# A minibinder against a coffee pectinesterase inhibitor domain

The binder covers a mostly helical surface of a pectinesterase inhibitor domain-containing protein from Coffea. Two target helices and the loop joining them offer nonpolar side chains flanked by charged ones, and a neighbouring segment adds a small patch. The 64-residue binder meets this surface mainly with its first and third helices. All structures and binding outcomes here are computed predictions, not measurements.

Target sequence: MFISNHFKVHTLFTAFLAGQFSLLPCTGMASFGRFCLFAWLLWGNLGVRGDDSAIVGVCKKIGMYYDMCYDCLKSNPQEPDFAAKSIICATDAYVILRKSAFDFSLNSTGRFREVAQLCVDQFDITLGYCKAAFKAWRLKRKLATLAFLRSGLDYYFKCVNHVFEPVPIEYVVQLNTAKDFNEVSLEIVSLP

Starting binder, the first running best: DLFFILLRMLKRLGSGGVPKKAVRKIRKELRKNRNPKNSKDYKRIAFELLRLTRKVYKKRKKKR

Modelled complex:
Amino acid sequence: MFISNHFKVHTLFTAFLAGQFSLLPCTGMASFGRFCLFAWLLWGNLGVRGDDSAIVGVCKKIGMYYDMCYDCLKSNPQEPDFAAKSIICATDAYVILRKSAFDFSLNSTGRFREVAQLCVDQFDITLGYCKAAFKAWRLKRKLATLAFLRSGLDYYFKCVNHVFEPVPIEYVVQLNTAKDFNEVSLEIVSLP
Amino acid sequence: DLFFILLRMLKRLGSGGVPKKAVRKIRKELRKNRNPKNSKDYKRIAFELLRLTRKVYKKRKKKR
């Protein structure tokens, strides 16, 4: 496949390379040498290029949380499946959140401590559901995956429903971040 | 910068279904309190964002 646009430019065109290309790719064989080089670059980038354009397409399609969606799907290049990636992002965010809730419980007294301890317990249940969702997705069980992700979110909100007083801002940020990734995973898993 | 972090959270809540009137009210409060020395105002605003998150969830759960 040959494409007339230039992407590994050198300034425009970079030859070259493989090797023994001369330094003036626009000369002599000019366009032909550039087509060969471009074809080589395109072929070599097929596995990588697809990630960025496909990520944009998916994150635009779900509409909400575009930046979080993009950052998540760009991460962890070892996992090519976008739904699996999104579940991993939610799981990792809940791990961080659970640690924050635990640290908050250690540095709190009274009702703040009791609520933080409740939240640690609820986030442990949420993490269990996120892990079950990942396993269900690997088994190609879409409806079970969605049900597990929704259940995880429900237990997250059992924590949040007990927060009646202002808490540290960083904790609120982490609460919202984990919830947002859980919702991103629900949206991506829901896609046809 | 806490201001921008909270503003991004508010933007996500707006995309998630928080009414535009509530989004505008909180955005106005954030801009009024842009000075970081007003950290207790930021704590109150962050708590209001959490309350809005809870309201959106409850509304969505009723529709399920």
């Amino acid at each position: 496949m040959f494409i007339s646009n230039h992407f590994k430019v050198h300034t425009l065109f970079t030859a070259f390379l493989a090797g023994q290309f001369s330094l003036l790719p626009c000369t002599g064989m000019a366009s032909f040498g550039r087509f060969c080089l471009f074809a080589w670059l395109l072929w070599g980038n097929l596995g990588v290029r697809g990630d960025d354009s496909a990520i944009v397409g998916v994150c635009k399609k779900i509409g909400m949380y575009y930046d979080m969606c993009y950052d998540c799907l760009k991460s962890n290049p070892q996992e090519p499946d976008f739904a699996a990636k999104s579940i991993i992002c939610a799981t990792d965010a809940y791990v961080i959140l659970r640690k924050s809730a635990f640290d908050f419980s250690l540095n709190s007294t009274g009702r703040f401590r009791e609520v933080a301890q409740l939240c640690v317990d609820q986030f442990d249940i949420t993490l269990g559901y996120c892990k079950a969702a990942f396993k269900a997705w690997r088994l190609k069980r879409k409806l079970a995956t969605l049900a597990f992700l929704r259940s995880g979110l429900d237990y997250y909100f059992k924590c949040v429903n007990h927060v009646f007083e202002p808490v540290p801002i960083e904790y609120v940020v982490q609460l919202n971040t984990a919830k947002d990734f859980n919702e991103v995973s629900l949206e991506i898993v829901s896609l046809p | 910068d806490l201001f921008f972090i909270l503003l991004r959270m508010l933007k996500r809540l707006g995309s998630g279904g928080v009414p535009k009137k509530a989004v505008r009210k909180i955005r106005k409060e954030l801009r009024k309190n842009r000075n970081p020395k007003n950290s207790k105002d930021y704590k109150r605003i962050a708590f209001e964002l959490l309350r809005l998150t809870r309201k959106v969830y409850k509304k969505r759960k009723k529709k399920r």

## Along the third helix

How does K43A change predicted affinity?

Result: It falls. Binder Lys43 lies against target Pro166, Val167 and Ile169, whereas alanine only grazes the latter two. Binder Phe47 also loses target Pro166, so the long lysine probably helps seat this end of the helix.

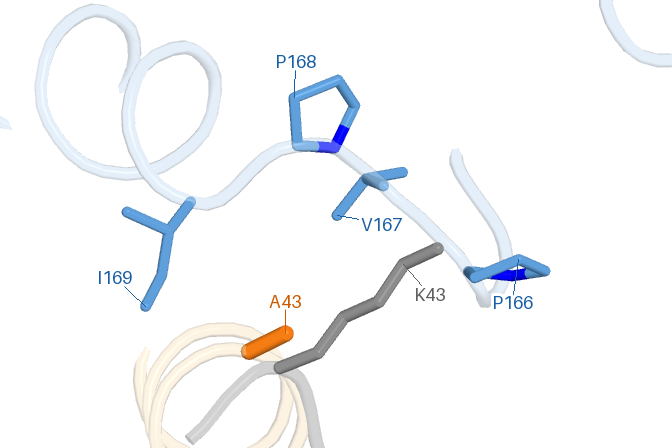
K43A beside target Pro166, Val167, Pro168 and Ile169, with the old side chain gray, the new one orange and target residues blue. The close-ups each come from a single predicted structure, whose polar contacts are dashed; the text goes by what most predictions agree on, which may be fewer bonds.

What does Y57H do?

Result: Predicted affinity decreases. Binder Tyr57 rests on target Asp154 and Phe157 and hydrogen-bonds to the aspartate. The shorter histidine keeps only Phe157, apparently not reaching Asp154 in this setting.

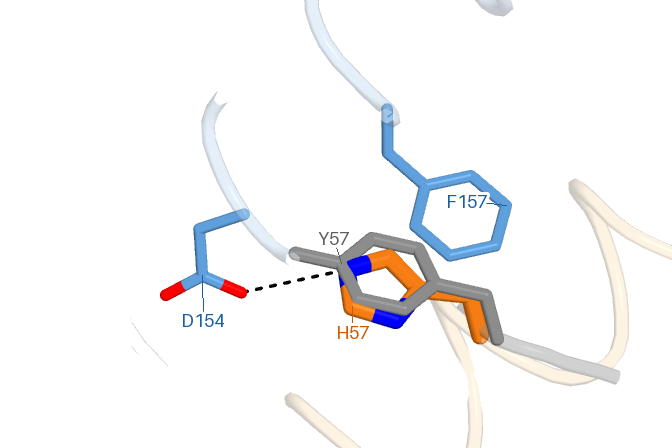
Y57H with target Asp154 and Phe157.

What happens with L50E?

Result: Predicted affinity falls sharply, and the variant cannot be placed reliably on the target. Binder Leu50 sits among target Val160, Val163 and Leu175, where burying a carboxylate is likely costly.

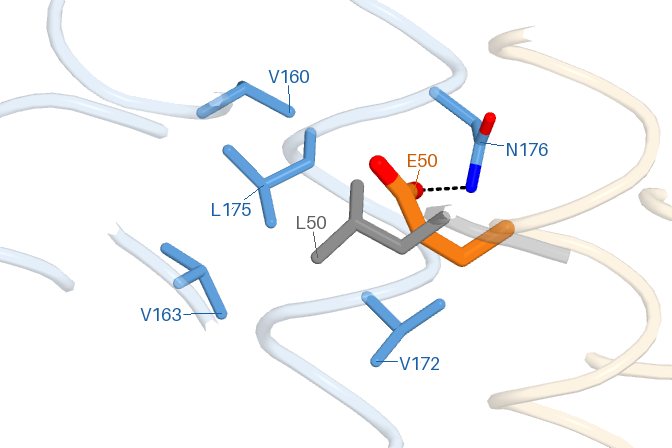
L50E with target Val160, Val163, Val172, Leu175 and Asn176.

How does S15A+K43A+Y57H compare with the running best?

Result: Predicted affinity falls. In the first helix, binder Ala15 settles against target Met64, which serine only brushed. However, binder Ala43 holds only target Ile169 and His57 only target Phe157, echoing the losses of those single edits.

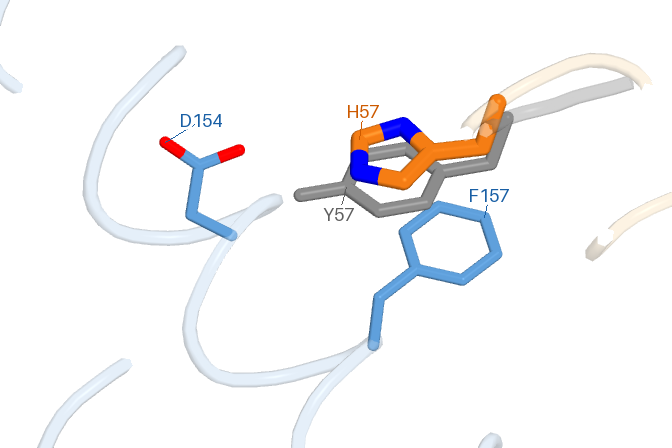
Y57H, one of this variant's edits, with target Asp154 and Phe157.

What follows from T53D+R54S+Y57H?

Result: Predicted affinity rises, making this the running best. Binder Asp53 keeps threonine's contacts with target Phe157 and Lys179 and adds a salt bridge to the lysine. Binder Ser54 gives up arginine's hydrogen bonds to the backbone of target Val160 and Val163, but touches Phe157 and bonds to Asn161.

Binder His57 now lies against target Leu153, Asp154 and Phe157 and hydrogen-bonds to Asp154. Since Y57H alone lowers predicted affinity, its fit seems to depend on its neighbours, though no single edit can be credited.

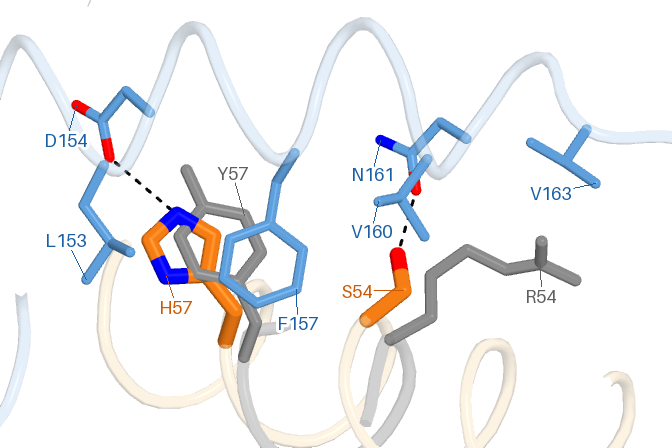
Y57H and R54S with target Leu153, Asp154, Phe157, Val160, Asn161 and Val163.

## The target's loop and flanking helices

With T53D+R54S+Y57H carried forward, what does F47M do?

Result: Predicted affinity decreases. Binder Phe47 spans target Val163, Phe164, Glu165 and Pro166. Methionine misses the proline, and binder Lys43 loses target Pro166 and Val167. A flat ring may support this loop better than a flexible chain.

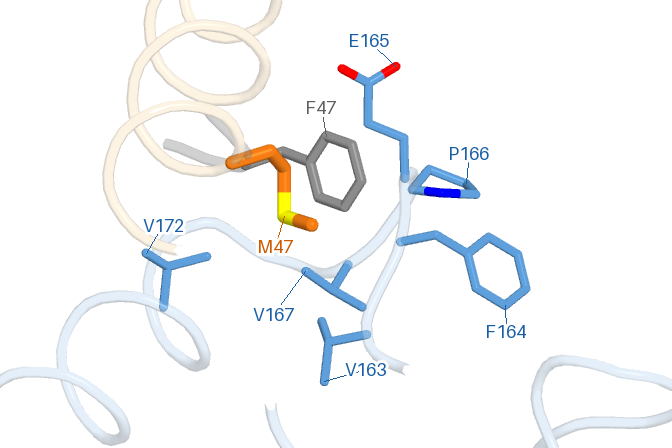
F47M with target Val163, Phe164, Glu165, Pro166, Val167 and Val172.

Where does S54H take predicted affinity?

Result: It falls. Histidine touches target Phe157, Val160 and Asn161 but lacks serine's hydrogen bond to Asn161, and binder Asp53 ends up near the like-charged target Glu183. The extra packing seems not to offset these changes.

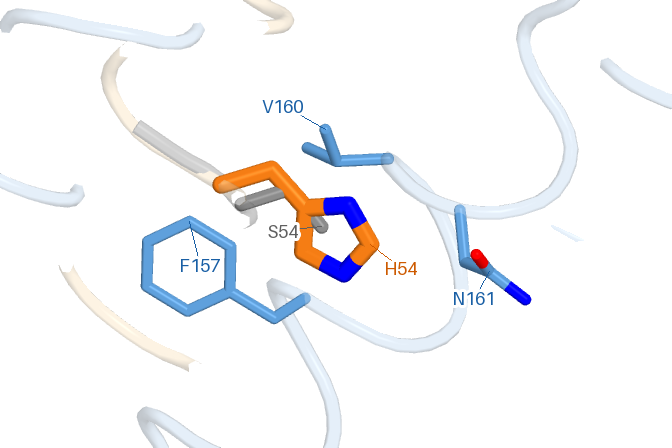
S54H with target Phe157, Val160 and Asn161.

What is the effect of D53E?

Result: Predicted affinity is about the same, and the running best keeps Asp53. Glutamate stops packing on target Lys179 but retains the salt bridge to it and the contact with Phe157. This suggests that charge matters more here than exact length.

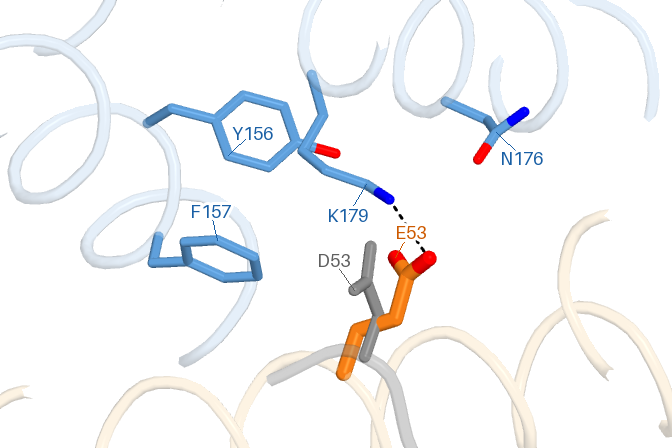
D53E with target Tyr156, Phe157, Asn176 and Lys179.

How does F47P fare?

Result: Predicted affinity decreases steeply. In place of the ring's broad contact, proline just skims target Phe164 and Pro166. Farther along, binder His57 and Lys61 stop packing on target Asp154. Proline lacks a backbone NH and may distort the helix, a cost that new first-helix contacts do not appear to repay.

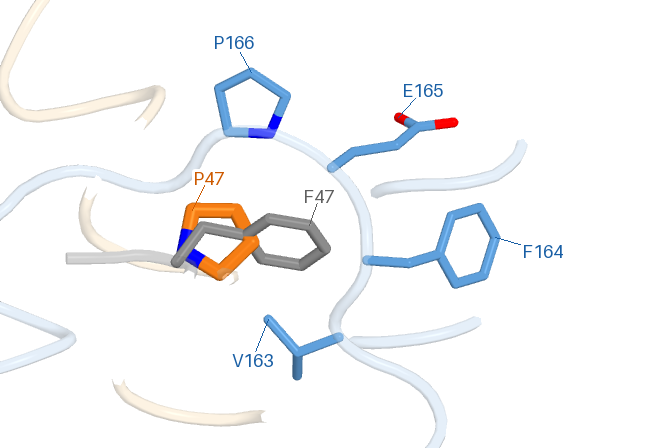
F47P with target Val163, Phe164, Glu165 and Pro166.

## Across the binding face

What comes of M9H+F47Y+R64N?

Result: There is a large fall in predicted affinity, with no dependable binding pose. In the running best, binder Met9 touches target Asn176, Phe47 covers the target loop, and the terminal Arg64 forms a salt bridge with target Asp154. All three change together, so even the added hydroxyl at position 47 cannot be judged separately.

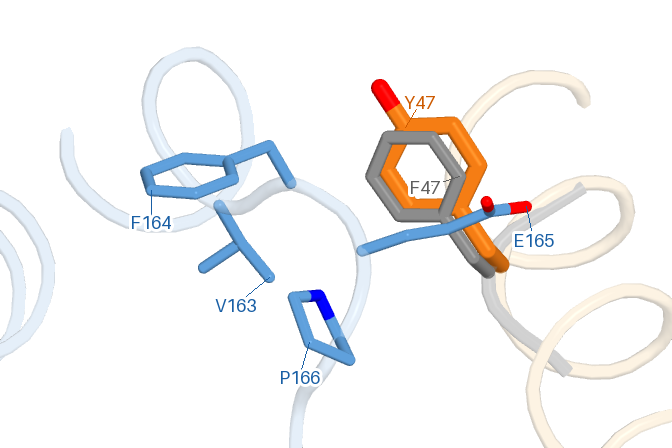
F47Y with target Val163, Phe164, Glu165 and Pro166.

What about F47H+D53E+H57K?

Result: Predicted affinity falls steeply, and the model finds no convincing placement. D53E is neutral alone, so suspicion rests on the other edits. One puts a smaller, polar ring against the target loop, and the other removes the ring lying on target Leu153 and Phe157.

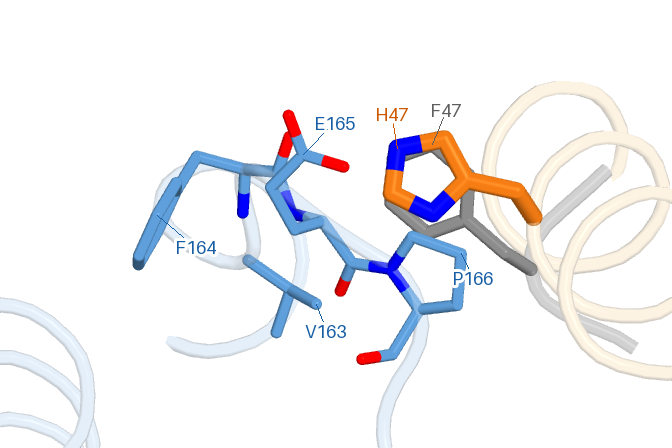
F47H, with the variant laid onto the earlier design's pose, beside target Val163, Phe164, Glu165 and Pro166.

How does predicted affinity respond to L13G+H57E+R64E?

Result: It decreases greatly, and the pose is uncertain. Binder His57 and Arg64 both engage target Asp154, which would likely repel two glutamates. Binder Leu13 has no stable target contact, but glycine could loosen the first helix. These effects cannot be separated.

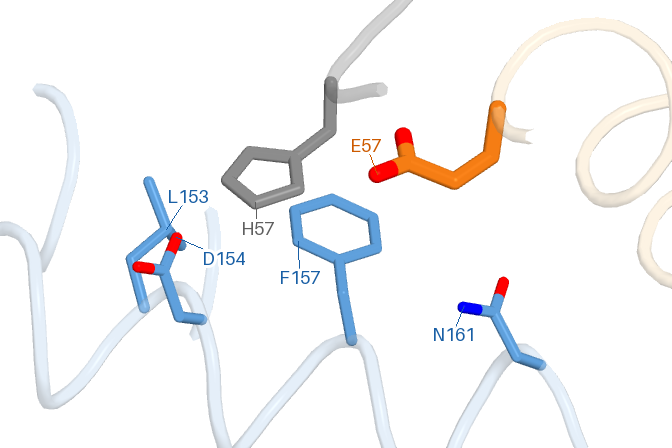
H57E, with the variant laid onto the earlier design's pose, beside target Leu153, Asp154, Phe157 and Asn161.

What does K43E+F47L+R64L bring?

Result: Predicted affinity falls a long way. Binder Glu43 keeps only target Ile169, while Leu47 trades target Pro166 for Val167. Binder Leu64 makes no lasting contact, forfeiting arginine's salt bridge to target Asp154. Weakening both ends of the interface together may explain the size of the fall.

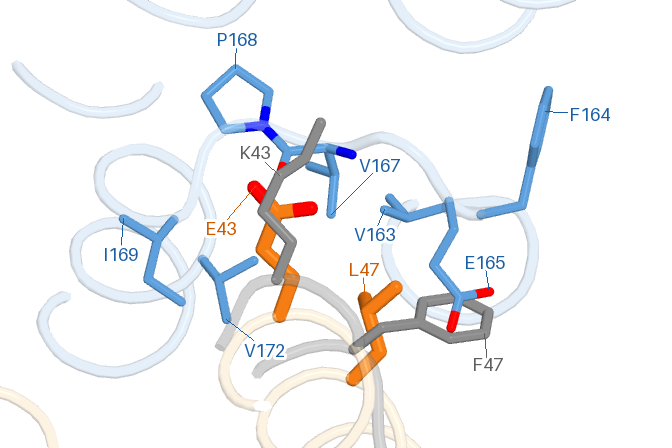
F47L and K43E with target Val163, Phe164, Glu165, Val167, Pro168, Ile169 and Val172.

What does G16K, in the first helix, do?

Result: Predicted affinity increases, and this variant becomes the running best. Glycine hardly reaches target Met64, whereas lysine rests against it and forms a salt bridge with target Glu183, which binder Arg60 gives up. Binder Arg12 also gains a hydrogen bond to the backbone of target Met64. These gains seem to outweigh two like-charge approaches: binder Lys16 near target Lys179, and binder Asp53 near target Glu183.

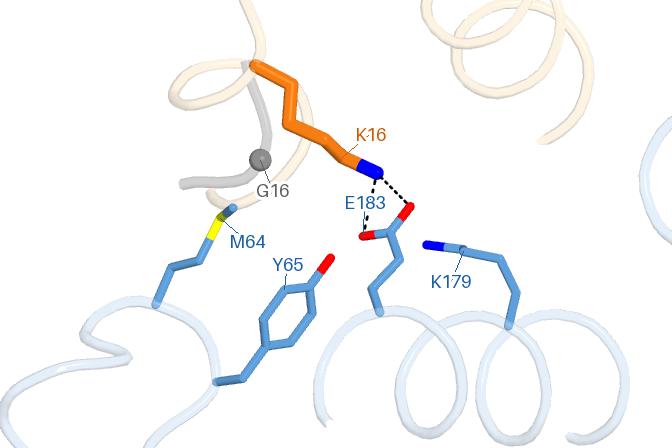
G16K with target Met64, Tyr65, Lys179 and Glu183.

With G16K carried forward, how does F47L compare?

Result: Predicted affinity falls. Leucine touches target Val163 and Phe164 but misses Glu165 and Pro166, and binder Ala46 and Leu50 lose target Val172. Binder Lys43 exchanges target Pro166 for a salt bridge with Glu165, which apparently does not compensate for the missing ring.

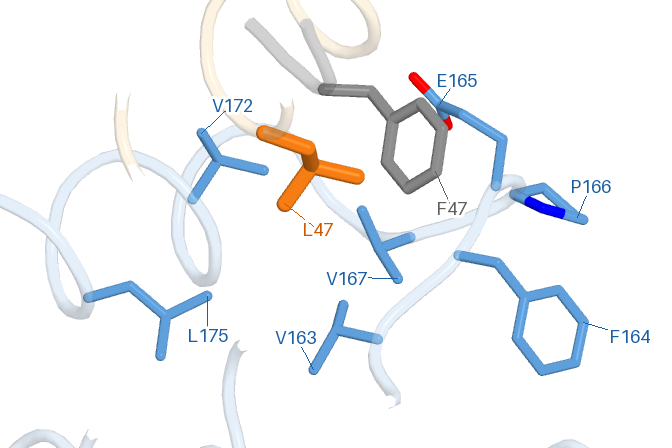
F47L with target Val163, Phe164, Glu165, Pro166, Val167, Val172 and Leu175.

## The interface as a whole

The overall best design carries G16K+T53D+R54S+Y57H. Its interface is confidently modelled, and its predicted affinity is far above that of the starting binder.

Its sequence: DLFFILLRMLKRLGSKGVPKKAVRKIRKELRKNRNPKNSKDYKRIAFELLRLDSKVHKKRKKKR

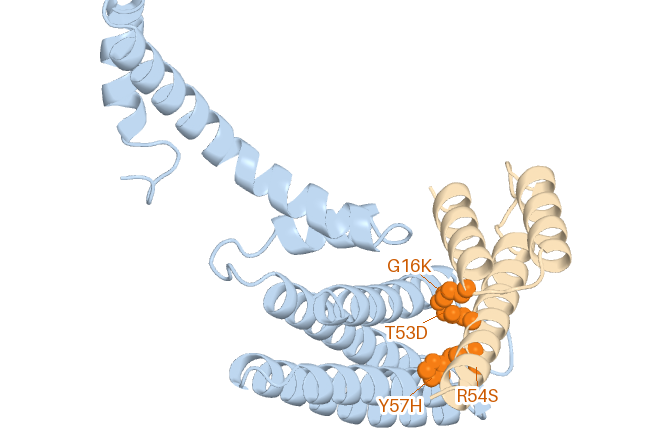
The final complex, with the target pale blue, the binder pale orange and side chains that differ from the start as orange spheres.

The predictions favor a nonpolar centre with matched polar edges. The target loop from Val163 to Val167 is best served by phenylalanine at binder position 47 and a long lysine at 43. Binder Leu50 suits the hydrophobic patch around target Val172 and Leu175.

Around target Phe157, the favored combination is an acid at binder position 53 for target Lys179, a small serine at 54 for target Asn161, and histidine at 57 for target Asp154. Binder Arg64 also pairs with that aspartate, though it is never edited alone. Lysine at binder position 16 reaches target Met64 and Glu183.

The predictions argue against glutamate at binder position 50, alanine at 43, histidine at 54, and methionine, leucine or especially proline at 47. They also disfavor His57 without the accompanying edits at 53 and 54 and, less certainly, acids facing target Asp154.